# Substitutions in a nanobody against a Vibrio phage tail protein

The target is a phage tail protein from Vibrio: MLKHFISSTTGEYIKSEQLAVKMGFTTSQSLPEVELAENEYFAMLDADGKVQYWPDDANCTWQVKTRFEKVSAYNKADRVTKIFDDHSLVTDDFTLKAPNTQFDVWDEALDNWQTDLQAQYEAEVQRVTNIRESLYAQIVDRLNNEAKMIRRVEGNEAKAAEYEAQADAAYLKIRADNPWPVAPITE

The starting nanobody is: EVQLVESGGRLVRTGGSLRLSCAASGFTFRRFAMGWFRQAPGKEREVVAAINRSGDSTTHASFVKGRFTISRDNAKNTVYLQMNSLKPEDTAVYYCAATDYYYSSSPEFYDYWGQGTQVTVSS

Predicted structure:
């Protein structure tokens, strides 16, 4: 006899098999002749919405249920993330595609994010400028000020020159360690 | 894109005067020290003059002292070199250069360079 297996936790239809024996969490009731949407499923449940070990003895019926799965989507205009209860609820002003950078702009023709390379370049130039100037003040200016004090107070030209050489080396190293970004190619 | 564009180089007679300009773009000009360098055929590039970010400290090479004056206009993003009492030995390509924070006589301290402008001084 054809039996329909159901989940013991949700009542969701799993599979159908021909069985000679009575088994728990099975029903002989025919599946409804309705077309399910992508997020719908059949569940064998009693009047209180509960799964029963012997569905046919408990007056259970096939019911159409909807499954929801939360998804993150990204606003095409400002990249702000919003959580939707299901992918079918995502509106046209959002995309499921995550931007790669804060400089990404949505391109409707490509159906994807495109990075604003000029804006990214300008931001990186500013970041490098701030880092270099901070390091110059902390290291290079300090060494030059010490050289000034050594020359003025101690009269020791050789020691002052050593400090100035260290300041120059630090300046060149800071520049080497924090290079300017390469400008984007424009067409 | 960072650009330094020199202008004003031309042929002049000995004793003449010339003013070079360098227009800067693509970076925050007031945060950079500027320099003028020159290079004659077969010679190494050498500093002519340099100016700090605010324009209140300058240096000039001994071979041009009293004849050349560096200046800058931070509102126009431009650095200038006024050249007076020109001599045939001043004949060279003149380059504008930019470096952050400190100026130096050493070319290796400069990040950005212009393409150069030719100055030729005839006898």
């Amino acid at each position: 006899m054809l039996k329909h297996f159901i989940s013991s936790t949700t009542g969701e239809y799993i599979k159908s098999e021909q069985l000679a024996v009575k088994m728990g969490f099975t029903t002989s009731q025919s599946l409804p002749e309705v077309e399910l949407a992508e997020n719908e499923y059949f569940a064998m449940l009693d009047a209180d919405g509960k799964v029963q070990y012997w569905p046919d003895d408990a007056n259970c019926t096939w019911q159409v249920k909807t499954r929801f799965e939360k998804v993150s989507a990204y606003n095409k205009a400002d990249r702000v993330t919003k959580i939707f209860d299901d992918h079918s609820l995502v509106t046209d002003d959002f995309t499921l595609k995550a931007p790669n950078t804060q400089f990404d702009v949505w391109d409707e023709a490509l159906d994807n994010w495109q990075t604003d390379l000029q804006a990214q370049y300008e931001a990186e130039v500013q970041r490098v400028t701030n880092i270099r100037e901070s390091l110059y003040a902390q290291i290079v200016d300090r060494l030059n000020n010490e050289a000034k004090m050594i020359r003025r107070v101690e009269g020791n030209e050789a020691k002052a020159a050593e400090y100035e050489a260290q300041a120059d080396a630090a300046y060149l190293k800071i520049r080497a360690d924090n290079p300017w970004p390469v400008a984007p190619i424009t067409e | 894109e960072v650009q330094l564009v020199e202008s004003g180089g031309r042929l002049v007679r000995t004793g003449g005067s010339l003013r070079l300009s360098c227009a800067a773009s693509g970076f925050t000009f007031r945060r950079f020290a500027m320099g003028w360098f020159r290079q004659a055929p077969g010679k190494e590039r050498e500093v002519v003059a340099a100016i700090n970010r605010s324009g209140d400290s300058t240096t000039h090479a001994s071979f041009v002292k009293g004849r050349f004056t560096i200046s800058r206009d931070n509102a126009k993003n431009t650095v200038y070199l006024q050249m007076n009492s020109l001599k045939p030995e001043d004949t060279a390509v003149y380059y504008c250069a930019a470096t952050d924070y400190y100026y130096s006589s050493s070319p290796e301290f400069y990040d950005y360079w212009g393409q150069g402008t030719q100055v030729t001084v005839s006898s």

Every structure and binding outcome here comes from computation rather than experiment.

1. Owing to T99G+E108M, both in the binder's CDR3 loop, the complex is predicted to weaken. In the starting design, T99 hydrogen-bonds to target Y171, while E108 rests against target L172 and makes a backbone hydrogen bond with target R175. The candidate cannot be placed reliably on the target. Glycine removes a hydroxyl and may loosen the loop, but either substitution could be responsible.

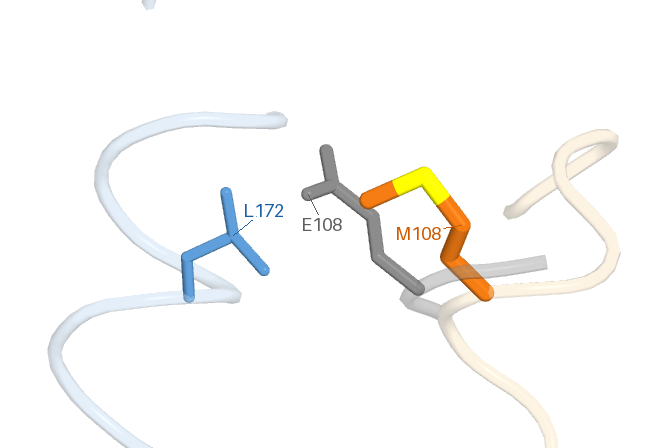
E108M beside target L172, with the old side chain gray, the new one orange and target residues blue. Dashes in these pictures mark polar contacts in a single prediction; only those that persist from model to model count as bonds in the text.

2. With D100S+F109D, the binder is predicted to hold the target far less firmly. In CDR3, D100 forms a salt bridge with target R132 and hydrogen-bonds to target Y136, while F109 lies against target D168, Y171 and L172. No dependable pose emerges. Plausibly, we lose a negative charge where it is welcome and add one where target D168 repels it.

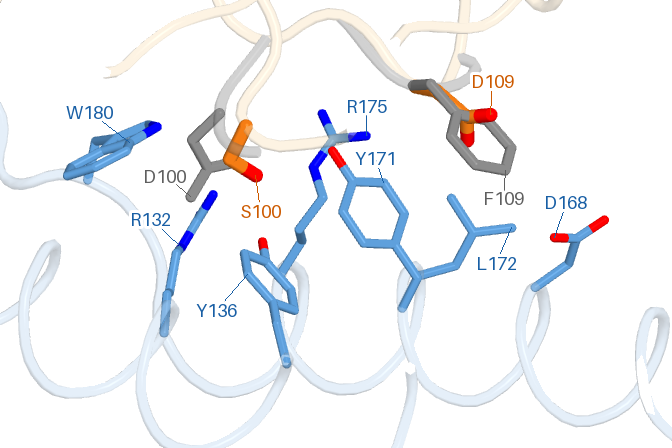
D100S+F109D laid onto the earlier design's pose, near target R132, Y136, D168 and Y171.

3. Y102L+F109Y — predicted call: far worse. Binder Y102, also in CDR3, touches target V140 and Y171 and hydrogen-bonds to target D141. Leucine has neither its ring nor its hydroxyl, while tyrosine at 109 adds a polar group to a largely nonpolar contact. Either could matter, but the modelled placement is too uncertain to tell.

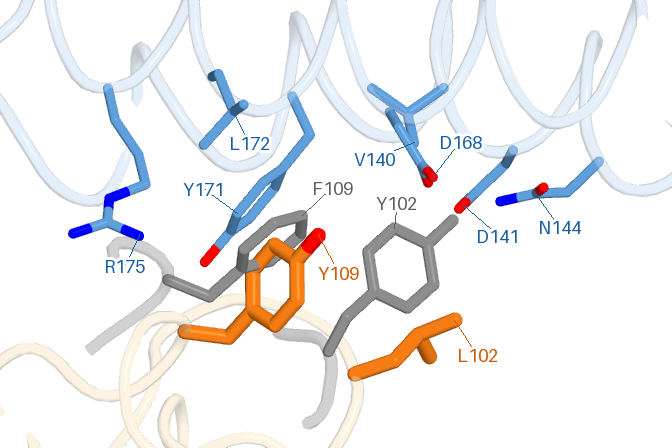
Y102L+F109Y with target V140, D141, D168, Y171 and L172.

4. Owing to T99D+Y101H, the modelled complex weakens greatly. The starting Y101 in CDR3 lies along target E133, Y136 and D141, hydrogen-bonding to the last. Histidine has a shorter reach, and aspartate at 99 brings a charge beside the ring of target Y171. These are possible explanations only, since the candidate has no trustworthy pose.

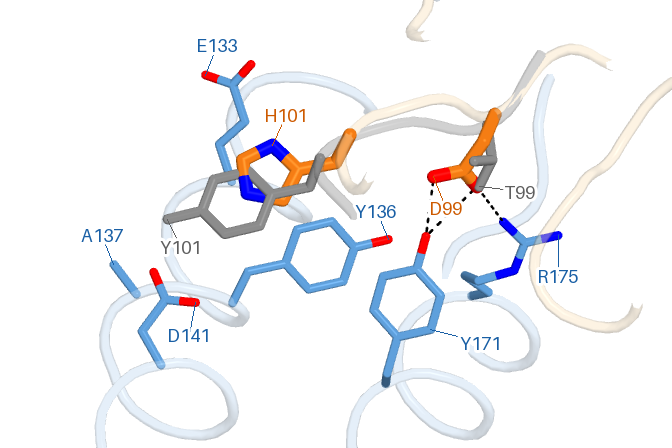
T99D+Y101H with target E133, Y136, D141 and Y171.

5. With Y101T+D111W, the binder's expected hold is much weaker. In CDR3, D111 forms salt bridges with target R132 and R175 and a hydrogen bond with target W180. Tryptophan replaces that charge with bulk, and threonine is probably too short to reproduce the contacts of binder Y101. The new contacts cannot be established.

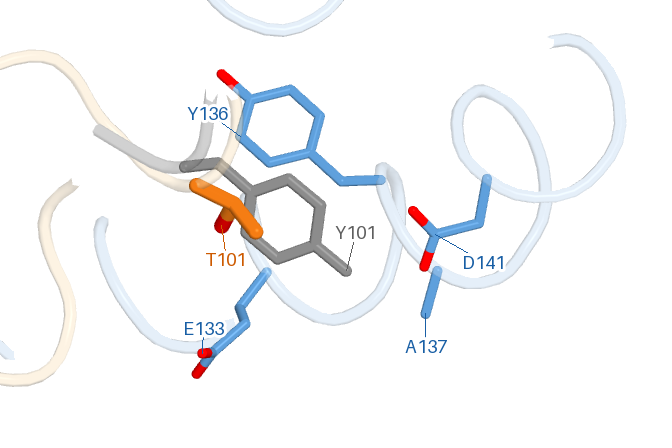
Y101T with target E133, Y136, A137 and D141.

6. For F109L+D111Y, the computed call is far worse. Leucine keeps position 109 hydrophobic beside target Y171, but tyrosine removes the acid facing target R132 and R175. Although no clear pose results, this candidate and the previous one both suggest that a large aromatic group suits binder position 111 poorly.

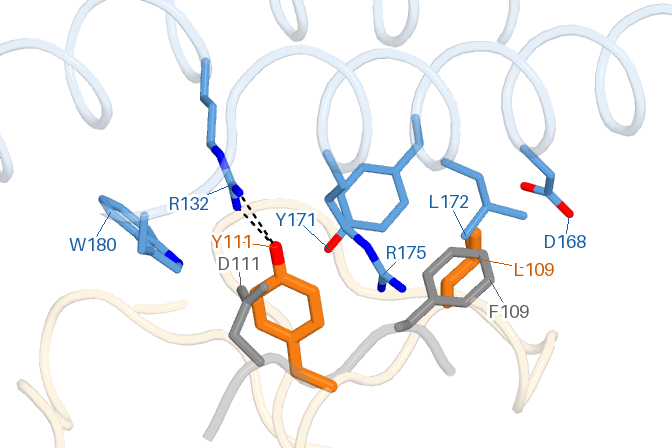
F109L+D111Y with target R132, Y171, R175 and W180.

7. Owing to F109L+D111E, the complex is predicted to strengthen greatly, and this becomes the best design so far. L109 still touches target D168 and Y171, releases target L172, and moves its backbone hydrogen bond from target R175 to Y171. E111 keeps the salt bridge to target R132 and the hydrogen bond to target W180, but now simply rests against R175. Elsewhere, binder Y101 gains target V140 and Y171, while binder R31 trades a salt bridge with target E133 for a hydrogen bond with Q126. Only position 111 differs from candidate 6, so glutamate is clearly favored over tyrosine, probably for its charge. The gain over the start belongs to the pair.

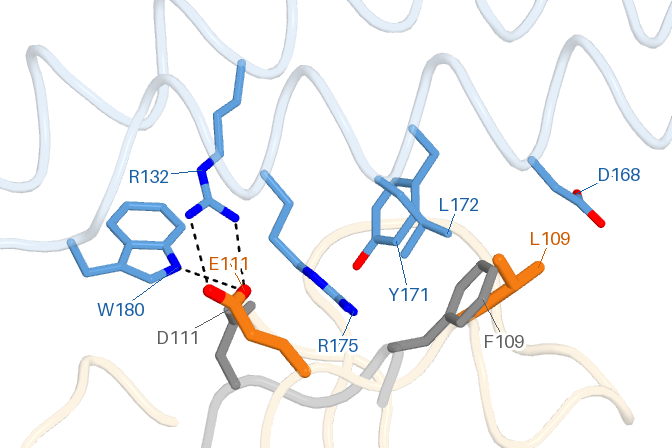
F109L+D111E with target R132, D168, Y171, R175 and W180.

8. With L109K+Y112W added to that design, the binder is expected to hold much less firmly. K109 forms a salt bridge with target D168, and W112, at the end of CDR3, touches target W180 as the tyrosine does. However, hydrogen bonds disappear between binder T99 and target Y171, and between binder Y110 and target R175. The new charge pair apparently fails to offset the disturbance around it.

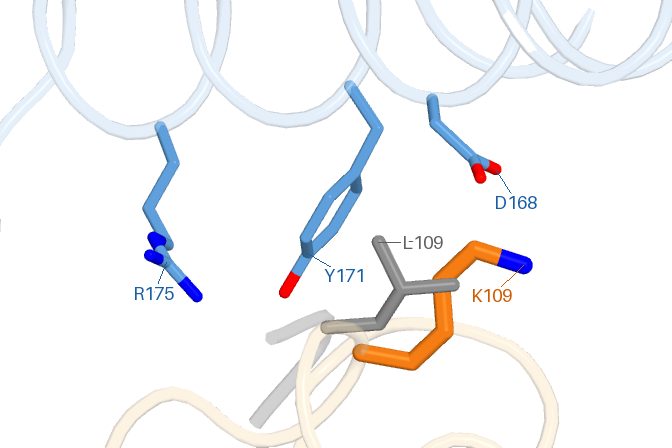
L109K with target D168, Y171 and R175.

9. T99H+L109F — predicted call: far worse. H99 both hydrogen-bonds to target Y171 and leans on it, and the restored phenylalanine regains target L172. The backbone hydrogen bond between binder Y110 and target R175 is lost. Two rings may crowd this area, but the contacts do not readily explain so large a drop.

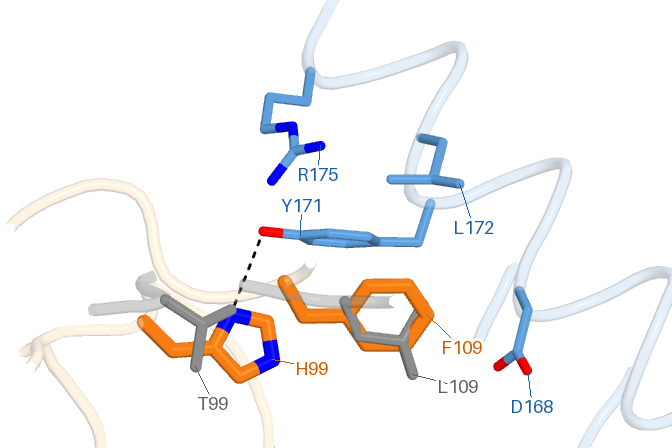
T99H+L109F with target D168, Y171, L172 and R175.

10. Owing to T99K+L109F, the computed complex weakens sharply. K99 only grazes target Y171, giving up threonine's hydrogen bond. F109 again reaches target L172, but binder Y101 leaves target V140, and binder Y110 loses its bond to target R175. Because this candidate and the last share L109F, we cannot blame position 99 alone.

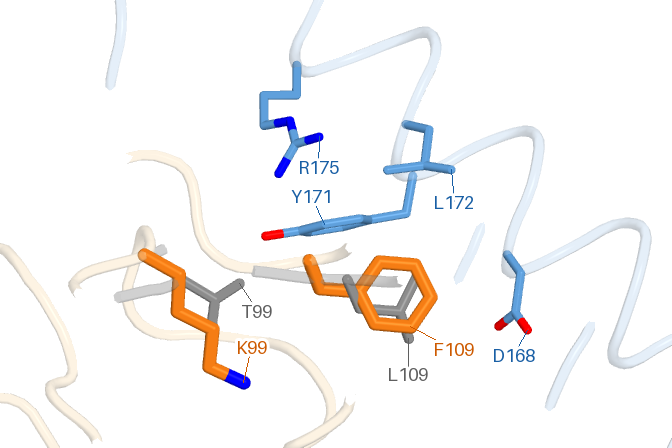
T99K+L109F with target D168, Y171, L172 and R175.

11. With T99M+Y101L, the binder is predicted to hold more firmly, and both substitutions join F109L+D111E in the best design so far. M99 replaces the hydrogen bond to target Y171 with packing. The pose shifts: L101 keeps target Y136 but exchanges target V140, D141 and Y171 for T129, R132 and W180. Binder D100 loses its hydrogen bond to target Y136 and gains bonds to Y171 and W180, while binder Y102 settles against target Y136. Nonpolar side chains seem to suit these aromatic surfaces, though neither substitution is tested alone.

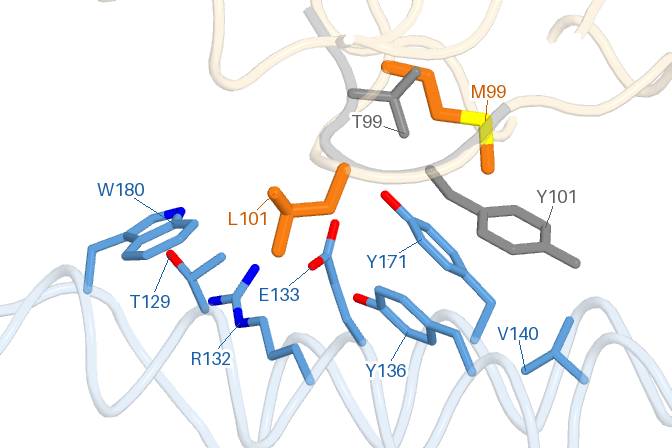
T99M+Y101L with target T129, R132, Y136, Y171 and W180.

12. For R31M+S106T, the modelled call is far worse. In the best design so far, R31 in CDR1 lies against target W180, and S106 in CDR3 hydrogen-bonds to target D168. M31 merely brushes target Q126 and T129, and T106 scarcely meets D168. Binder L101 also loses target T129 and W180. Threonine retains a hydroxyl, but its extra methyl may spoil the bonding geometry.

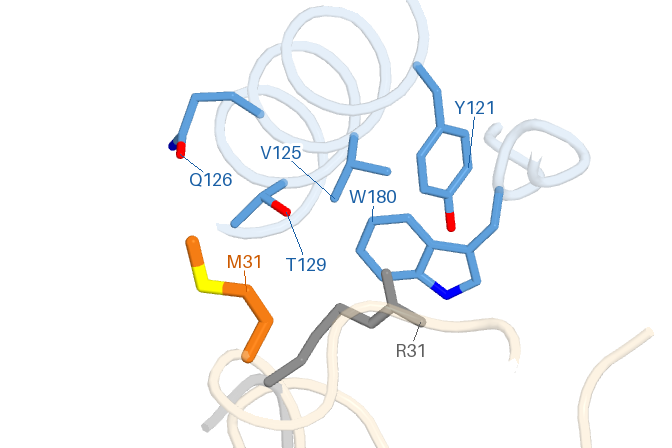
R31M with target Q126, T129 and W180.

13. Owing to L101F+Y102L, the complex is expected to weaken greatly. Binder Y102 spans target Y136, V140, D141 and Y171 and hydrogen-bonds to D141 and N144; leucine keeps only a faint contact with V140. F101 moves away from target W180 toward E133, A137 and D141. A ring at 101 apparently cannot stand in for the tyrosine at 102.

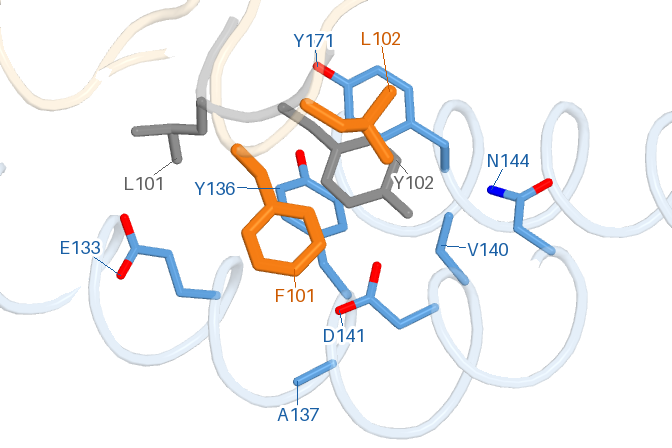
L101F+Y102L with target E133, Y136, V140, D141 and N144.

14. With R31S+Y102F, the binder's predicted grip is far weaker. The short S31 loses target W180 and finds no lasting partner. F102, lacking the hydroxyl, gives up the hydrogen bonds to target D141 and N144 and touches only target Y171. That hydroxyl may also hold the ring in place, although the loss at 31 could contribute to the outcome.

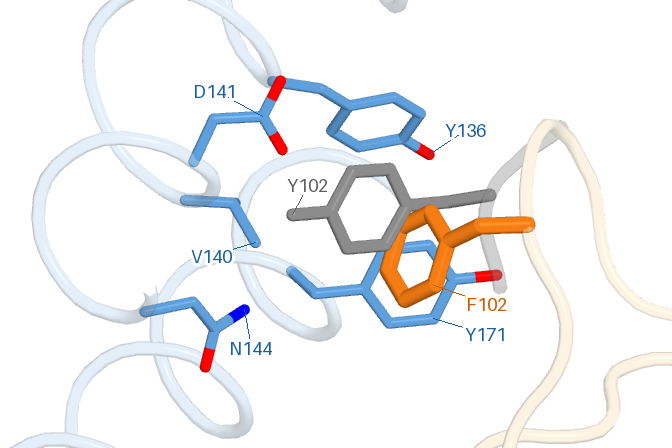
Y102F with target Y136, V140, D141, N144 and Y171.

15. R31Q+L109K — computed call: far worse. The substitutions replace the arginine against target W180 and the leucine that, in the current pose, covers target D168, Y171 and L172. The candidate finds no convincing placement. As in candidate 8, lysine may be a poor match for this partly hydrophobic patch, despite the nearby acid.

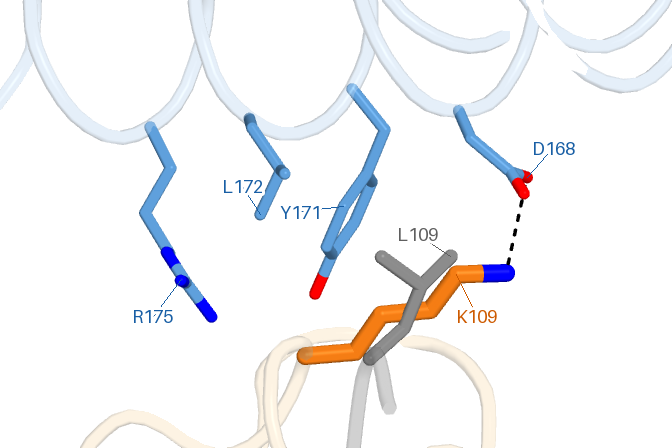
L109K with target D168, Y171, L172 and R175.

16. After T28K+R31M, both in CDR1, the complex is predicted to stay about as strong, and neither substitution is carried forward. Position 28 has no stable target contact before or after. M31 keeps target W180 and adds T129, so a long neutral side chain seems able to replace arginine. This casts suspicion on S106T in candidate 12, though R31M is never tested alone.

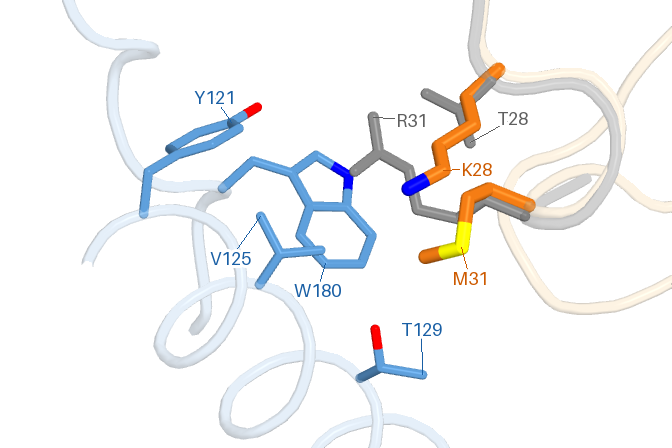
T28K+R31M with target Y121, V125, T129 and W180.

17. With D100G+Y102F, the modelled binder holds less firmly. Glycine gives up the salt bridge to target R132 and the hydrogen bond to target W180. F102 touches target Y136 and Y171 but no longer bonds to D141 or N144. New links from binder T28 to target Y121 and from binder R30 to target E122 may soften the loss.

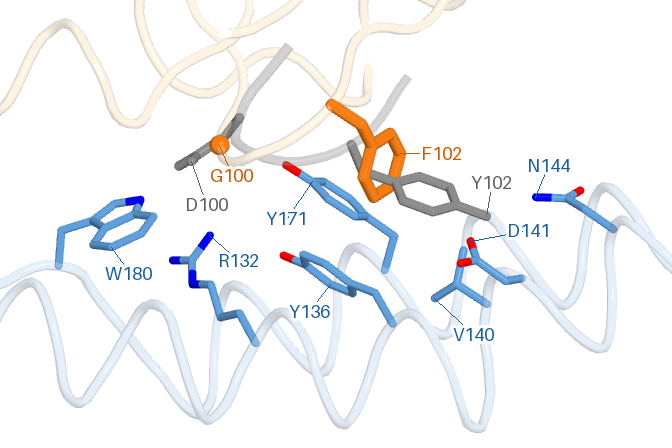
D100G+Y102F with target R132, Y136, D141, N144 and W180.

18. For M99F+E111Q, the predicted call is far worse. A rigid ring replaces the flexible methionine against target Y171, and position 111 loses its charge. E111 only skims target R175 in the best design so far, but may still benefit from nearby positive charge. Without a reliable pose, both crowding and lost attraction remain guesses.

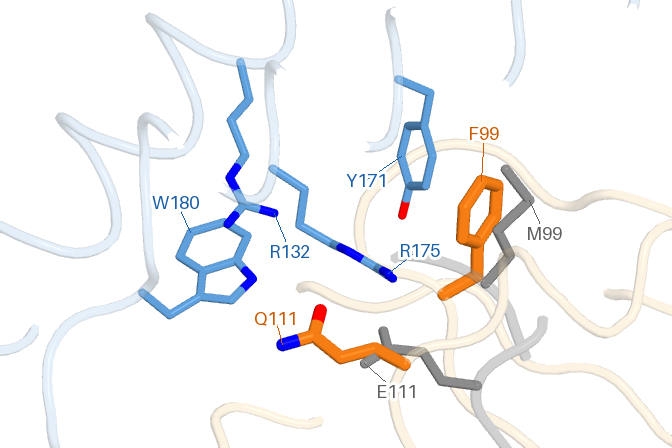
M99F+E111Q with target R132, Y171, R175 and W180.

The best design overall is candidate 11, carrying T99M+Y101L+F109L+D111E. It is predicted to bind far better than the start, with moderate confidence in its interface.

Its sequence is: EVQLVESGGRLVRTGGSLRLSCAASGFTFRRFAMGWFRQAPGKEREVVAAINRSGDSTTHASFVKGRFTISRDNAKNTVYLQMNSLKPEDTAVYYCAAMDLYYSSSPELYEYWGQGTQVTVSS

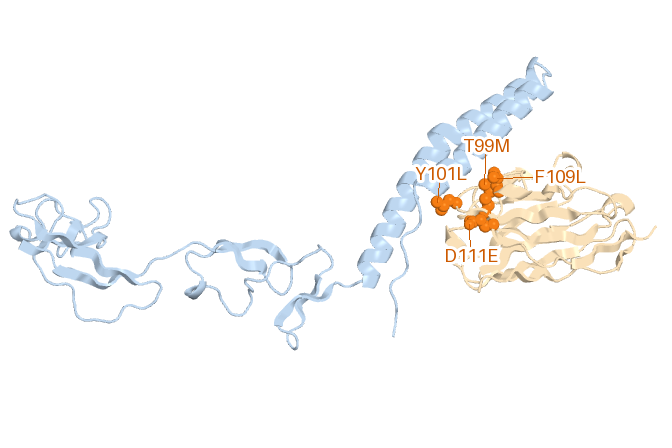
The whole final complex, with the target pale blue, the binder pale orange and side chains that differ from the start as orange spheres.

So what does this target want? The predictions favor an interface carried by CDR3, with an acid at binder position 100 for target R132 and W180, and a tyrosine at 102 whose ring and hydroxyl together engage target Y136, V140, D141, N144 and Y171. Around these, they favor nonaromatic hydrophobic side chains: methionine at 99 against target Y171, leucine at 101 against target Y136 and W180, and leucine at 109 against target D168, Y171 and L172. Glutamate is favored at 111, although its final contact is slight.

In support, binder S106 offers a small hydrogen-bonding group to target D168, binder R53 pairs with target E133, and a long side chain at binder position 31 covers target W180.

The predictions argue against removing the acid at 100 or the hydroxyl at 102, placing charges at 99 or 109, and putting rings at 99 or 111. Because every candidate changes two residues, these preferences are mostly inferences from combinations.